# Nanobody variants against a bacterial helix-turn-helix protein

## The starting interface

The starting design was a 119-residue nanobody (VHH) that lay against its target with all three CDR loops and part of its framework. The target was a bacterial helix-turn-helix conjugative transposon-like domain-containing protein.

Target sequence: MAKDYGYPAYEKIVNASNGNEQAIKEILRFYDGYISKLCLRPFYHENGKVSMRIDEELKGEVQTELMKAMLKFEPKVK

Starting nanobody: QVQLQESGGGLVQAGGSLRLSCAASGSISSLNAVGWYRQAPGKEREFVAAILKIGLTLYRDSVKGRFTISRDNAKNTVYLQMNSLKPEDTAVYYCAADYPEEYDYYDYWGQGTQVTVSS

Folding the sequences together gives this model.
Amino acid sequence: MAKDYGYPAYEKIVNASNGNEQAIKEILRFYDGYISKLCLRPFYHENGKVSMRIDEELKGEVQTELMKAMLKFEPKVK
Amino acid sequence: QVQLQESGGGLVQAGGSLRLSCAASGSISSLNAVGWYRQAPGKEREFVAAILKIGLTLYRDSVKGRFTISRDNAKNTVYLQMNSLKPEDTAVYYCAADYPEEYDYYDYWGQGTQVTVSS
């Protein structure tokens, strides 16, 4: 089964770059799983097992960076 | 799953530059995202930068303005240009594609590429 659940269409990125709130929310939702993976930290248990936990502060930072990147996106006219 | 291999590390003085490469065994244009991570001795692996399939780039605040992630689809390679390097950038750097969470921790991370920034 593919990990890719689809990616945002170019037009959605253009709309987000123009400040379209719904487009911004949809792109954030699409990448939420990936951003969460970027922010995982290992937790080492006493029994030697490892579990993964999300660094929520870092996740907020990365989400903000994605929003900034969308607003800075320079669409091509062609 | 596309296989990724890091290269380009080395020893540089503070203020110097390096370009890391992340070469893929297949087309990188089909990957949802490619990220760079780093791990310093005694510290946890941390996110550095990512490039998304849609072309957007993400950076950790501590490297923003100094590092630039890019990709060359013809060469199936993702690059991390690191400028104005600081001693705190010293780490083993890894690249990874968007993949199942279980593989991220144990079996996926290769040896990485060592970056050492002196003085």

Every structure and every effect on binding described here came from computation, not from experiment. Residues are numbered sequentially along each chain, not by an antibody scheme.

In the binder's CDR2, Leu52, Ile54 and Leu56 covered a hydrophobic surface that included target Ile13, Tyr31, Met70 and Phe73. Asn32 and Ala33 of CDR1 rested against target Phe30 and Tyr34, respectively, and Asp98 of CDR3 formed a salt bridge with target Lys37. The framework added contacts around target Leu38 and along the helix bearing Leu58 and Glu65.

## CDR3 and CDR2 around the target's aromatic patch

The first variant changed binder Pro100 to Trp and Tyr103 to Ser, at CDR3 positions that had no stable contact with the target. Predicted binding was stronger, and this became the running best. The pose shifted, Trp100 settled against target Phe30, Tyr31 and Tyr34, and binder Asp107 gained a salt bridge to target Lys37. Ser103 remained unengaged. Covering the aromatic patch with an indole ring was a plausible cause, although this variant alone could not separate the two changes.

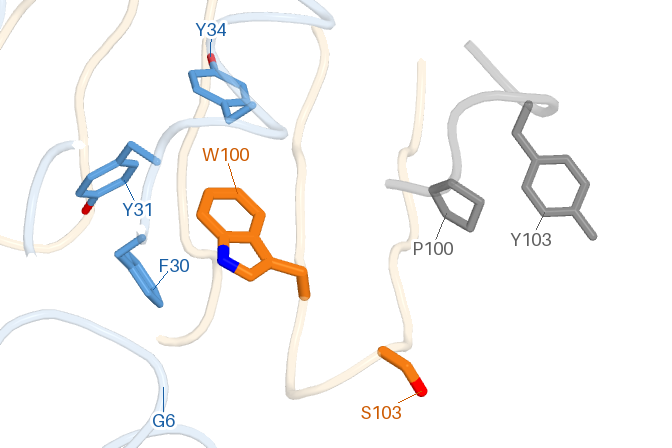
Pro100 to Trp and Tyr103 to Ser, with the old binder laid onto the new pose, old side chains in gray, new ones in orange and target Gly6, Phe30, Tyr31 and Tyr34 in blue. These views use one predicted model apiece and draw its polar contacts as dashes; only those that persist from model to model count as bonds in the text.

In CDR2, binder Tyr59, which made no lasting target contact, was changed to Ala. The variant ranked better and was carried forward. Ala59 did not touch the target either, although neighbouring Arg60 came to rest against target Leu58, as it had in the starting design. The effect was presumably indirect, and the contacts did not clearly explain it.

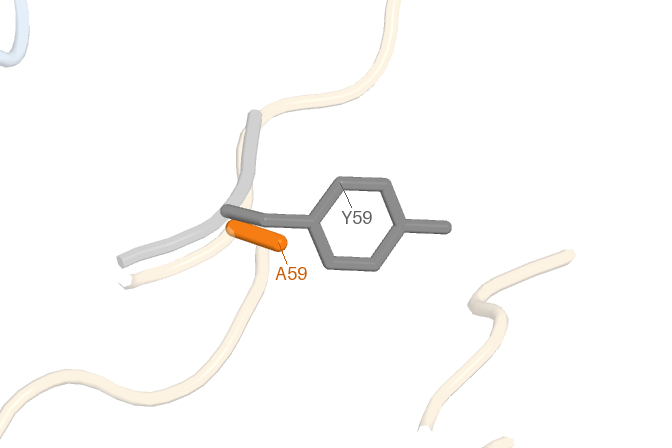
Tyr59 to Ala, with no target residue near enough to be drawn.

The next variant combined Leu52 to Met with Lys53 to His. Leu52 had lain against target Tyr31 and Tyr34, and Lys53 against Tyr7. Predicted binding was reduced, and neither change was kept. Met52 touched target Tyr31 and Leu66, while His53 stayed beside Tyr7. Binder Trp100 also left target Tyr31 and Tyr34 for Tyr7, suggesting that one or both changes had disturbed the fit on the aromatic patch.

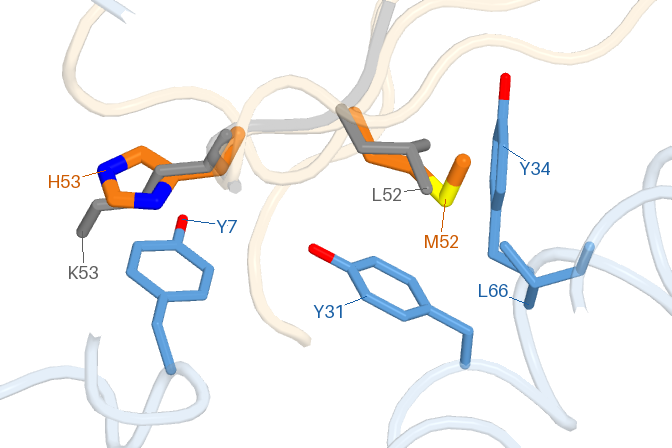
Leu52 to Met and Lys53 to His, with target Tyr7, Tyr31, Tyr34 and Leu66.

Binder Ser103, which had no steady partner, was changed back to Tyr. Predicted binding was essentially unchanged, so Ser stayed. The tyrosine again made no stable contact, though binder Glu102 now touched target Tyr5. This indifference pointed to Trp100 as the likely source of the first variant's gain.

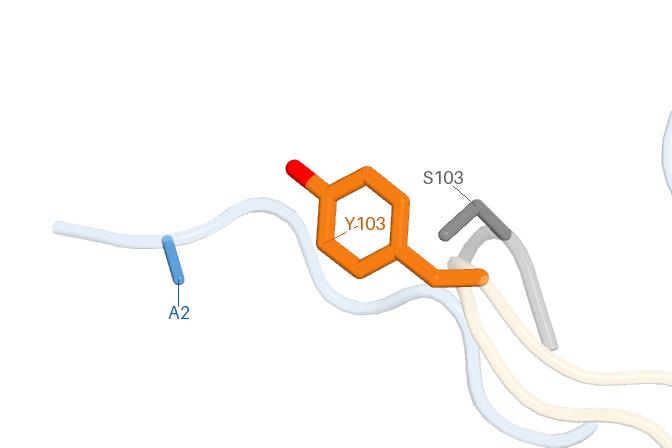
Ser103 to Tyr, with target Ala2.

## CDR2 between the target's N- and C-terminal regions

Binder Ile54, in contact with target Tyr7, Pro8, Ile13 and Tyr31, was changed to Phe. The modelled interface improved, making this the running best. Phe54 lay against target Ala9, Tyr10 and Ile13, and binder Asn32 and Lys53 gained backbone hydrogen bonds to target Tyr31. A hydrophobic side chain without isoleucine's branch near the backbone may have reached Tyr10 more easily and let the loop seat better.

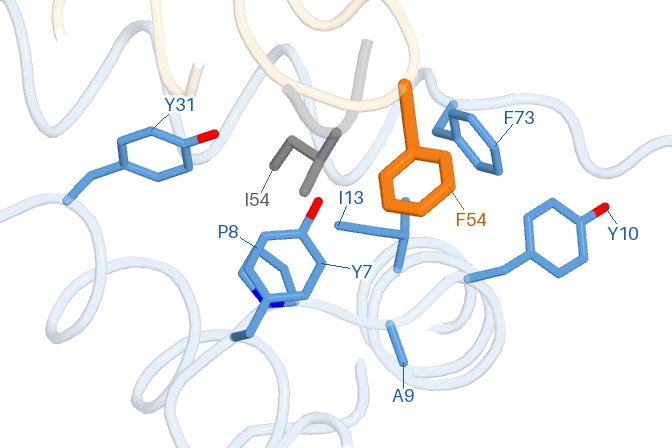
Ile54 to Phe, with target Tyr7 through Tyr10, Ile13, Tyr31 and Phe73.

Leu56 to Val altered the binder residue that sat against target Ala69, Met70 and Phe73. This variant ranked worse and was set aside. Val56 only grazed target Leu66, Ala69 and Phe73, and the salt bridge from binder Arg60 to target Glu61 was lost. Valine was probably too short to fill this hydrophobic site.

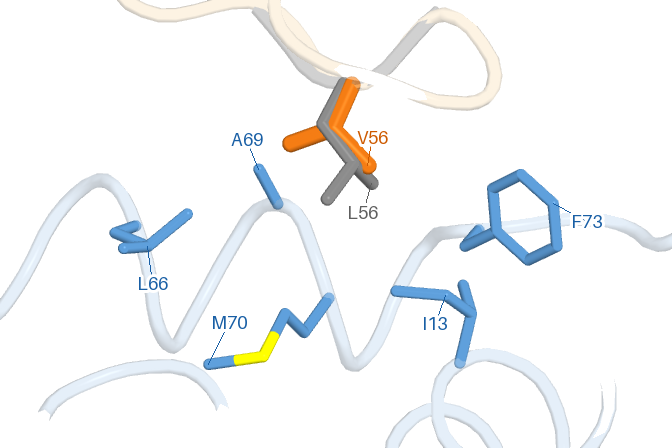
Leu56 to Val, with target Ile13, Leu66, Ala69, Met70 and Phe73.

Binder Lys53, which touched target Tyr7 and made a backbone hydrogen bond to Tyr31, was changed to Trp. Predicted binding was much weaker, and Lys was retained. Trp53 preserved both interactions, and the only contact lost was the salt bridge between binder Arg60 and target Glu61. The added bulk or the missing charge may have mattered, but the contacts did not account for so large an effect.

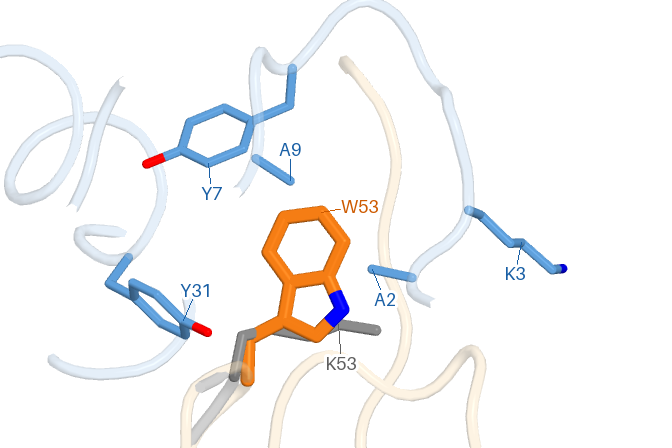
Lys53 to Trp, with target Ala2, Lys3, Tyr7, Ala9 and Tyr31.

## CDR3 at target Lys37

Asp98 to Leu replaced the binder residue that leaned on target Tyr34 and paired with Lys37. The change was predicted to destabilize the complex greatly and was dropped. Leu98 still touched Tyr34 but could not form the salt bridge. Binder Asn32 lost its contact with target Phe30, Trp100 its hydrogen bond to the Phe30 backbone, and Tyr105 its contact with Lys37. The charge pair therefore appeared to anchor the surrounding loops.

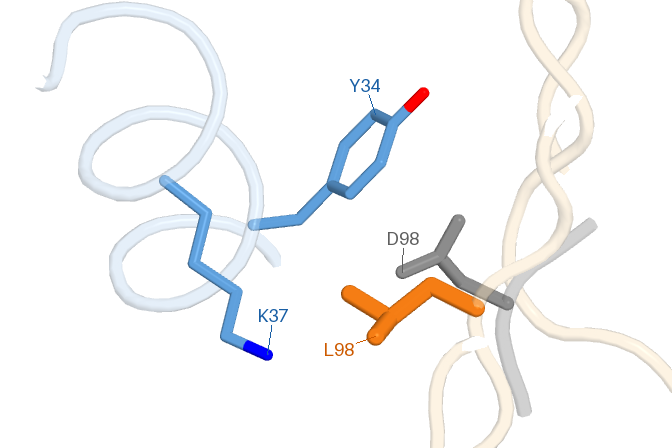
Asp98 to Leu, with target Tyr34 and Lys37.

Binder Tyr105, which lay along target Lys37, was changed to Leu. The variant ranked far worse than the running best. Leu105 found no stable contact, and binder Trp100 lost its hydrogen bond to target Phe30 as well as its contacts with Tyr31 and Tyr34. The tyrosine may have both covered the lysine and braced CDR3.

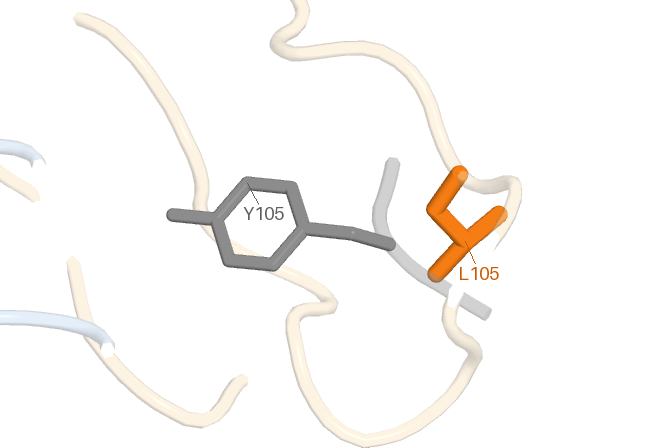
Tyr105 to Leu, with the old binder laid onto the new pose and no target residue near enough to be drawn.

Another variant changed binder Asp98 to Arg, at the position facing target Tyr34 and Lys37. Predicted binding was sharply reduced, and Asp stayed. The complex could not be modelled with confidence, so no new contacts could be assigned. A long, positive side chain would be expected to repel the lysine that aspartate had attracted.

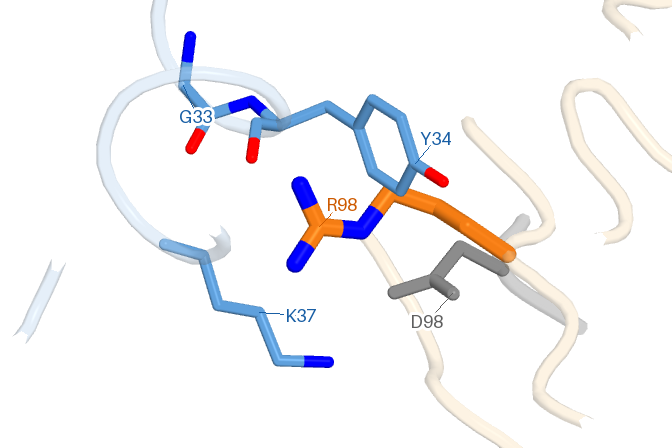
Asp98 to Arg, with the variant laid onto the earlier design's pose beside target Gly33, Tyr34 and Lys37.

## Hydrophobic and polar contacts across the CDRs

Binder Phe54, which met target Ala9, Tyr10 and Ile13, was changed to Leu. The two designs ranked about equally, and the running best kept Phe. Leu54 still reached Tyr10 and Ile13, suggesting that hydrophobic contact there mattered more than an aromatic ring.

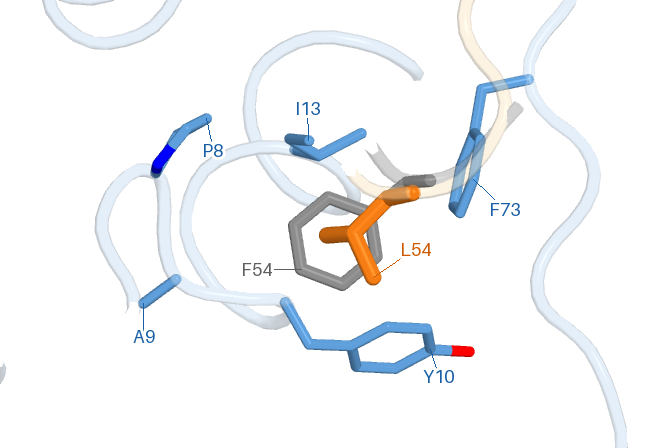
Phe54 to Leu, with target Pro8, Ala9, Tyr10, Ile13 and Phe73.

Asp107 to Ser altered a binder residue that touched target Lys37 and formed a salt bridge with it. Predicted binding stayed about the same, and the change was not adopted. Ser107 made a hydrogen bond to the lysine instead. With binder Asp98 still supplying a negative charge, a neutral polar partner was apparently enough here.

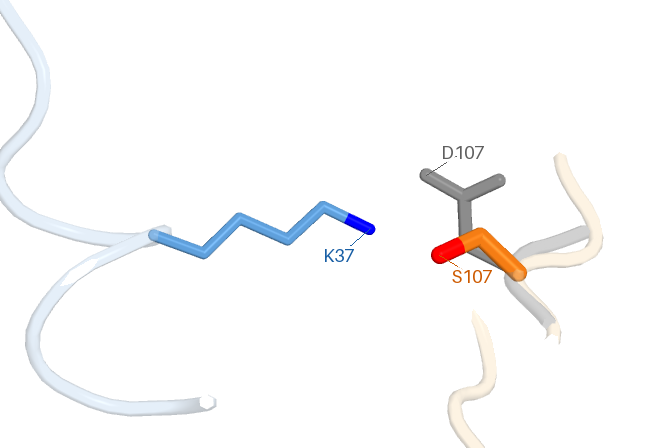
Asp107 to Ser, with target Lys37.

Asp98 to Pro and Asp107 to Tyr were then made together. Both binder aspartates had paired with target Lys37, and Asp98 had also touched Tyr34. The variant ranked far worse and was discarded. No reliable pose emerged. Leaving the lysine without an acidic partner was a likely cause, and proline may also have distorted CDR3, but the individual effects could not be separated.

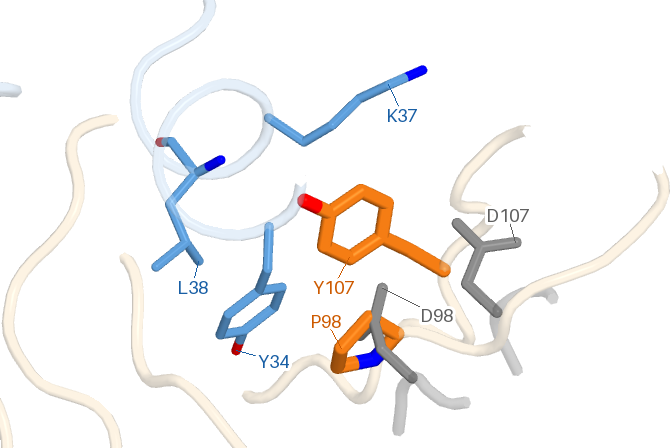
Asp98 to Pro and Asp107 to Tyr, with target Tyr34, Lys37 and Leu38.

Ala33 to Phe was paired with Trp100 to Val. Binder Ala33 had sat against target Tyr34, while Trp100 had covered Phe30, Tyr31 and Tyr34 and hydrogen-bonded to the Phe30 backbone. Predicted binding was far weaker, so the running best stood. The binder could not be placed confidently on the target. Phenylalanine may have crowded Tyr34, valine may have left the aromatic patch uncovered, or both.

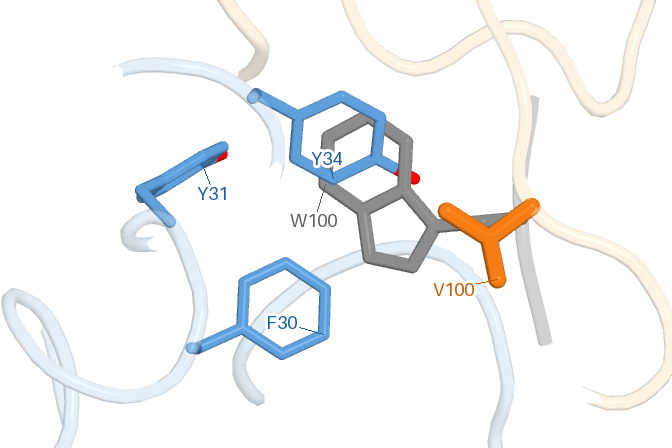
Trp100 to Val, with target Phe30, Tyr31 and Tyr34.

Another variant combined Trp100 to Leu with Glu102 to Asp. Binder Trp100 had occupied the aromatic patch, whereas Glu102 had no persistent contact. The modelled interface deteriorated, and the pair was not kept. Leu100 touched target Tyr7 and Phe30 without the hydrogen bond, and Asp102 remained free. Binder Asn32 gained packing and a hydrogen bond with target Tyr31, but Asp107 lost its salt bridge to Lys37. Poorer coverage of the patch seemed the likeliest reason, although neither change was tested alone.

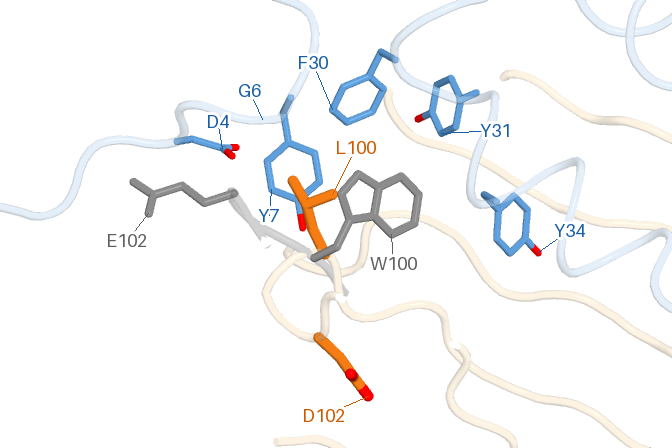
Trp100 to Leu and Glu102 to Asp, with target residues including Tyr7, Phe30, Tyr31 and Tyr34.

Phe54 to Asn was combined with Tyr105 to Phe. Binder Phe54 had contacted target Ala9, Tyr10 and Ile13, and Tyr105 had flanked Lys37. Predicted binding was greatly reduced, and neither change was retained. Asn54 touched target Ile13 and hydrogen-bonded to Tyr31, while Phe105 held no stable contact. Binder Asn32 and Lys53 lost their backbone hydrogen bonds to target Tyr31, and Asn32 also left Phe30. A polar residue in a hydrophobic site and the missing tyrosine hydroxyl could each have contributed.

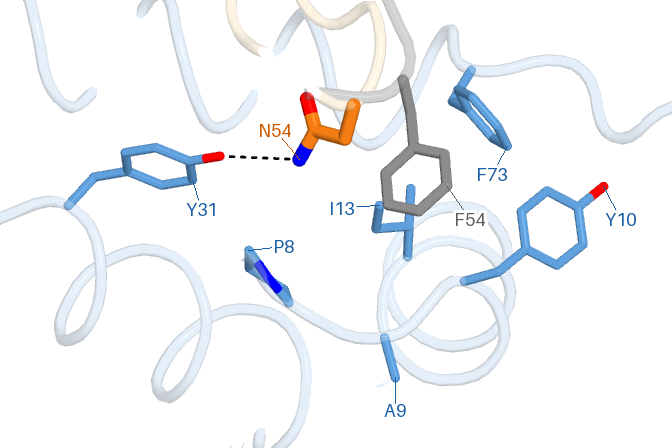
Phe54 to Asn, with target Pro8, Ala9, Tyr10, Ile13, Tyr31 and Phe73.

## The whole interface

The best design overall carried Ile54 to Phe, Tyr59 to Ala, Pro100 to Trp and Tyr103 to Ser. It ranked far better than the starting design, and its interface was predicted with confidence.

Final nanobody: QVQLQESGGGLVQAGGSLRLSCAASGSISSLNAVGWYRQAPGKEREFVAAILKFGLTLARDSVKGRFTISRDNAKNTVYLQMNSLKPEDTAVYYCAADYWEESDYYDYWGQGTQVTVSS

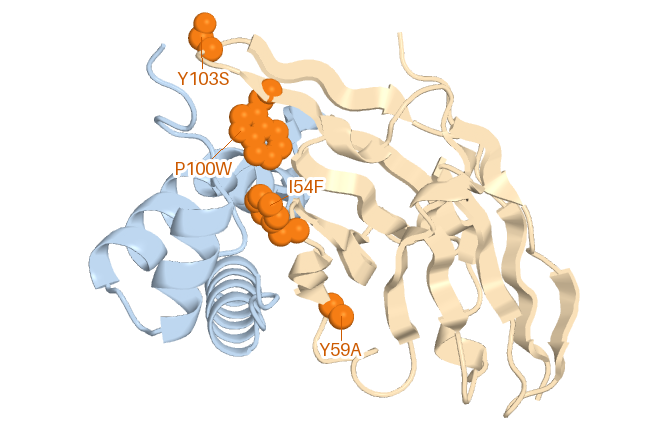
The final complex, with the target in pale blue, the binder in pale orange and the side chains that differ from the start as orange spheres.

The predictions favored a binder that covered the target's hydrophobic surfaces and gave Lys37 an acidic partner. In CDR3, that meant Trp100 over target Phe30, Tyr31 and Tyr34, with Asp98 and Tyr105 at Lys37. In CDR2, it meant Phe or Leu at position 54 against target Tyr10 and Ile13, and the reach of Leu56 toward Ala69, Met70 and Phe73. Keeping binder Leu52 and Lys53 was also favored, as was Ala over Tyr at position 59, which made no direct contact. Binder position 103 accepted Ser or Tyr, and position 107 Asp or Ser.

The predictions disfavored a hydrophobic or positive residue at binder position 98, a shorter side chain at 56, Trp at 53 and Leu at 105. Smaller residues at 100, a bulky one at 33, a polar one at 54 and Phe at 105 also looked unfavorable, although that evidence came only from paired changes.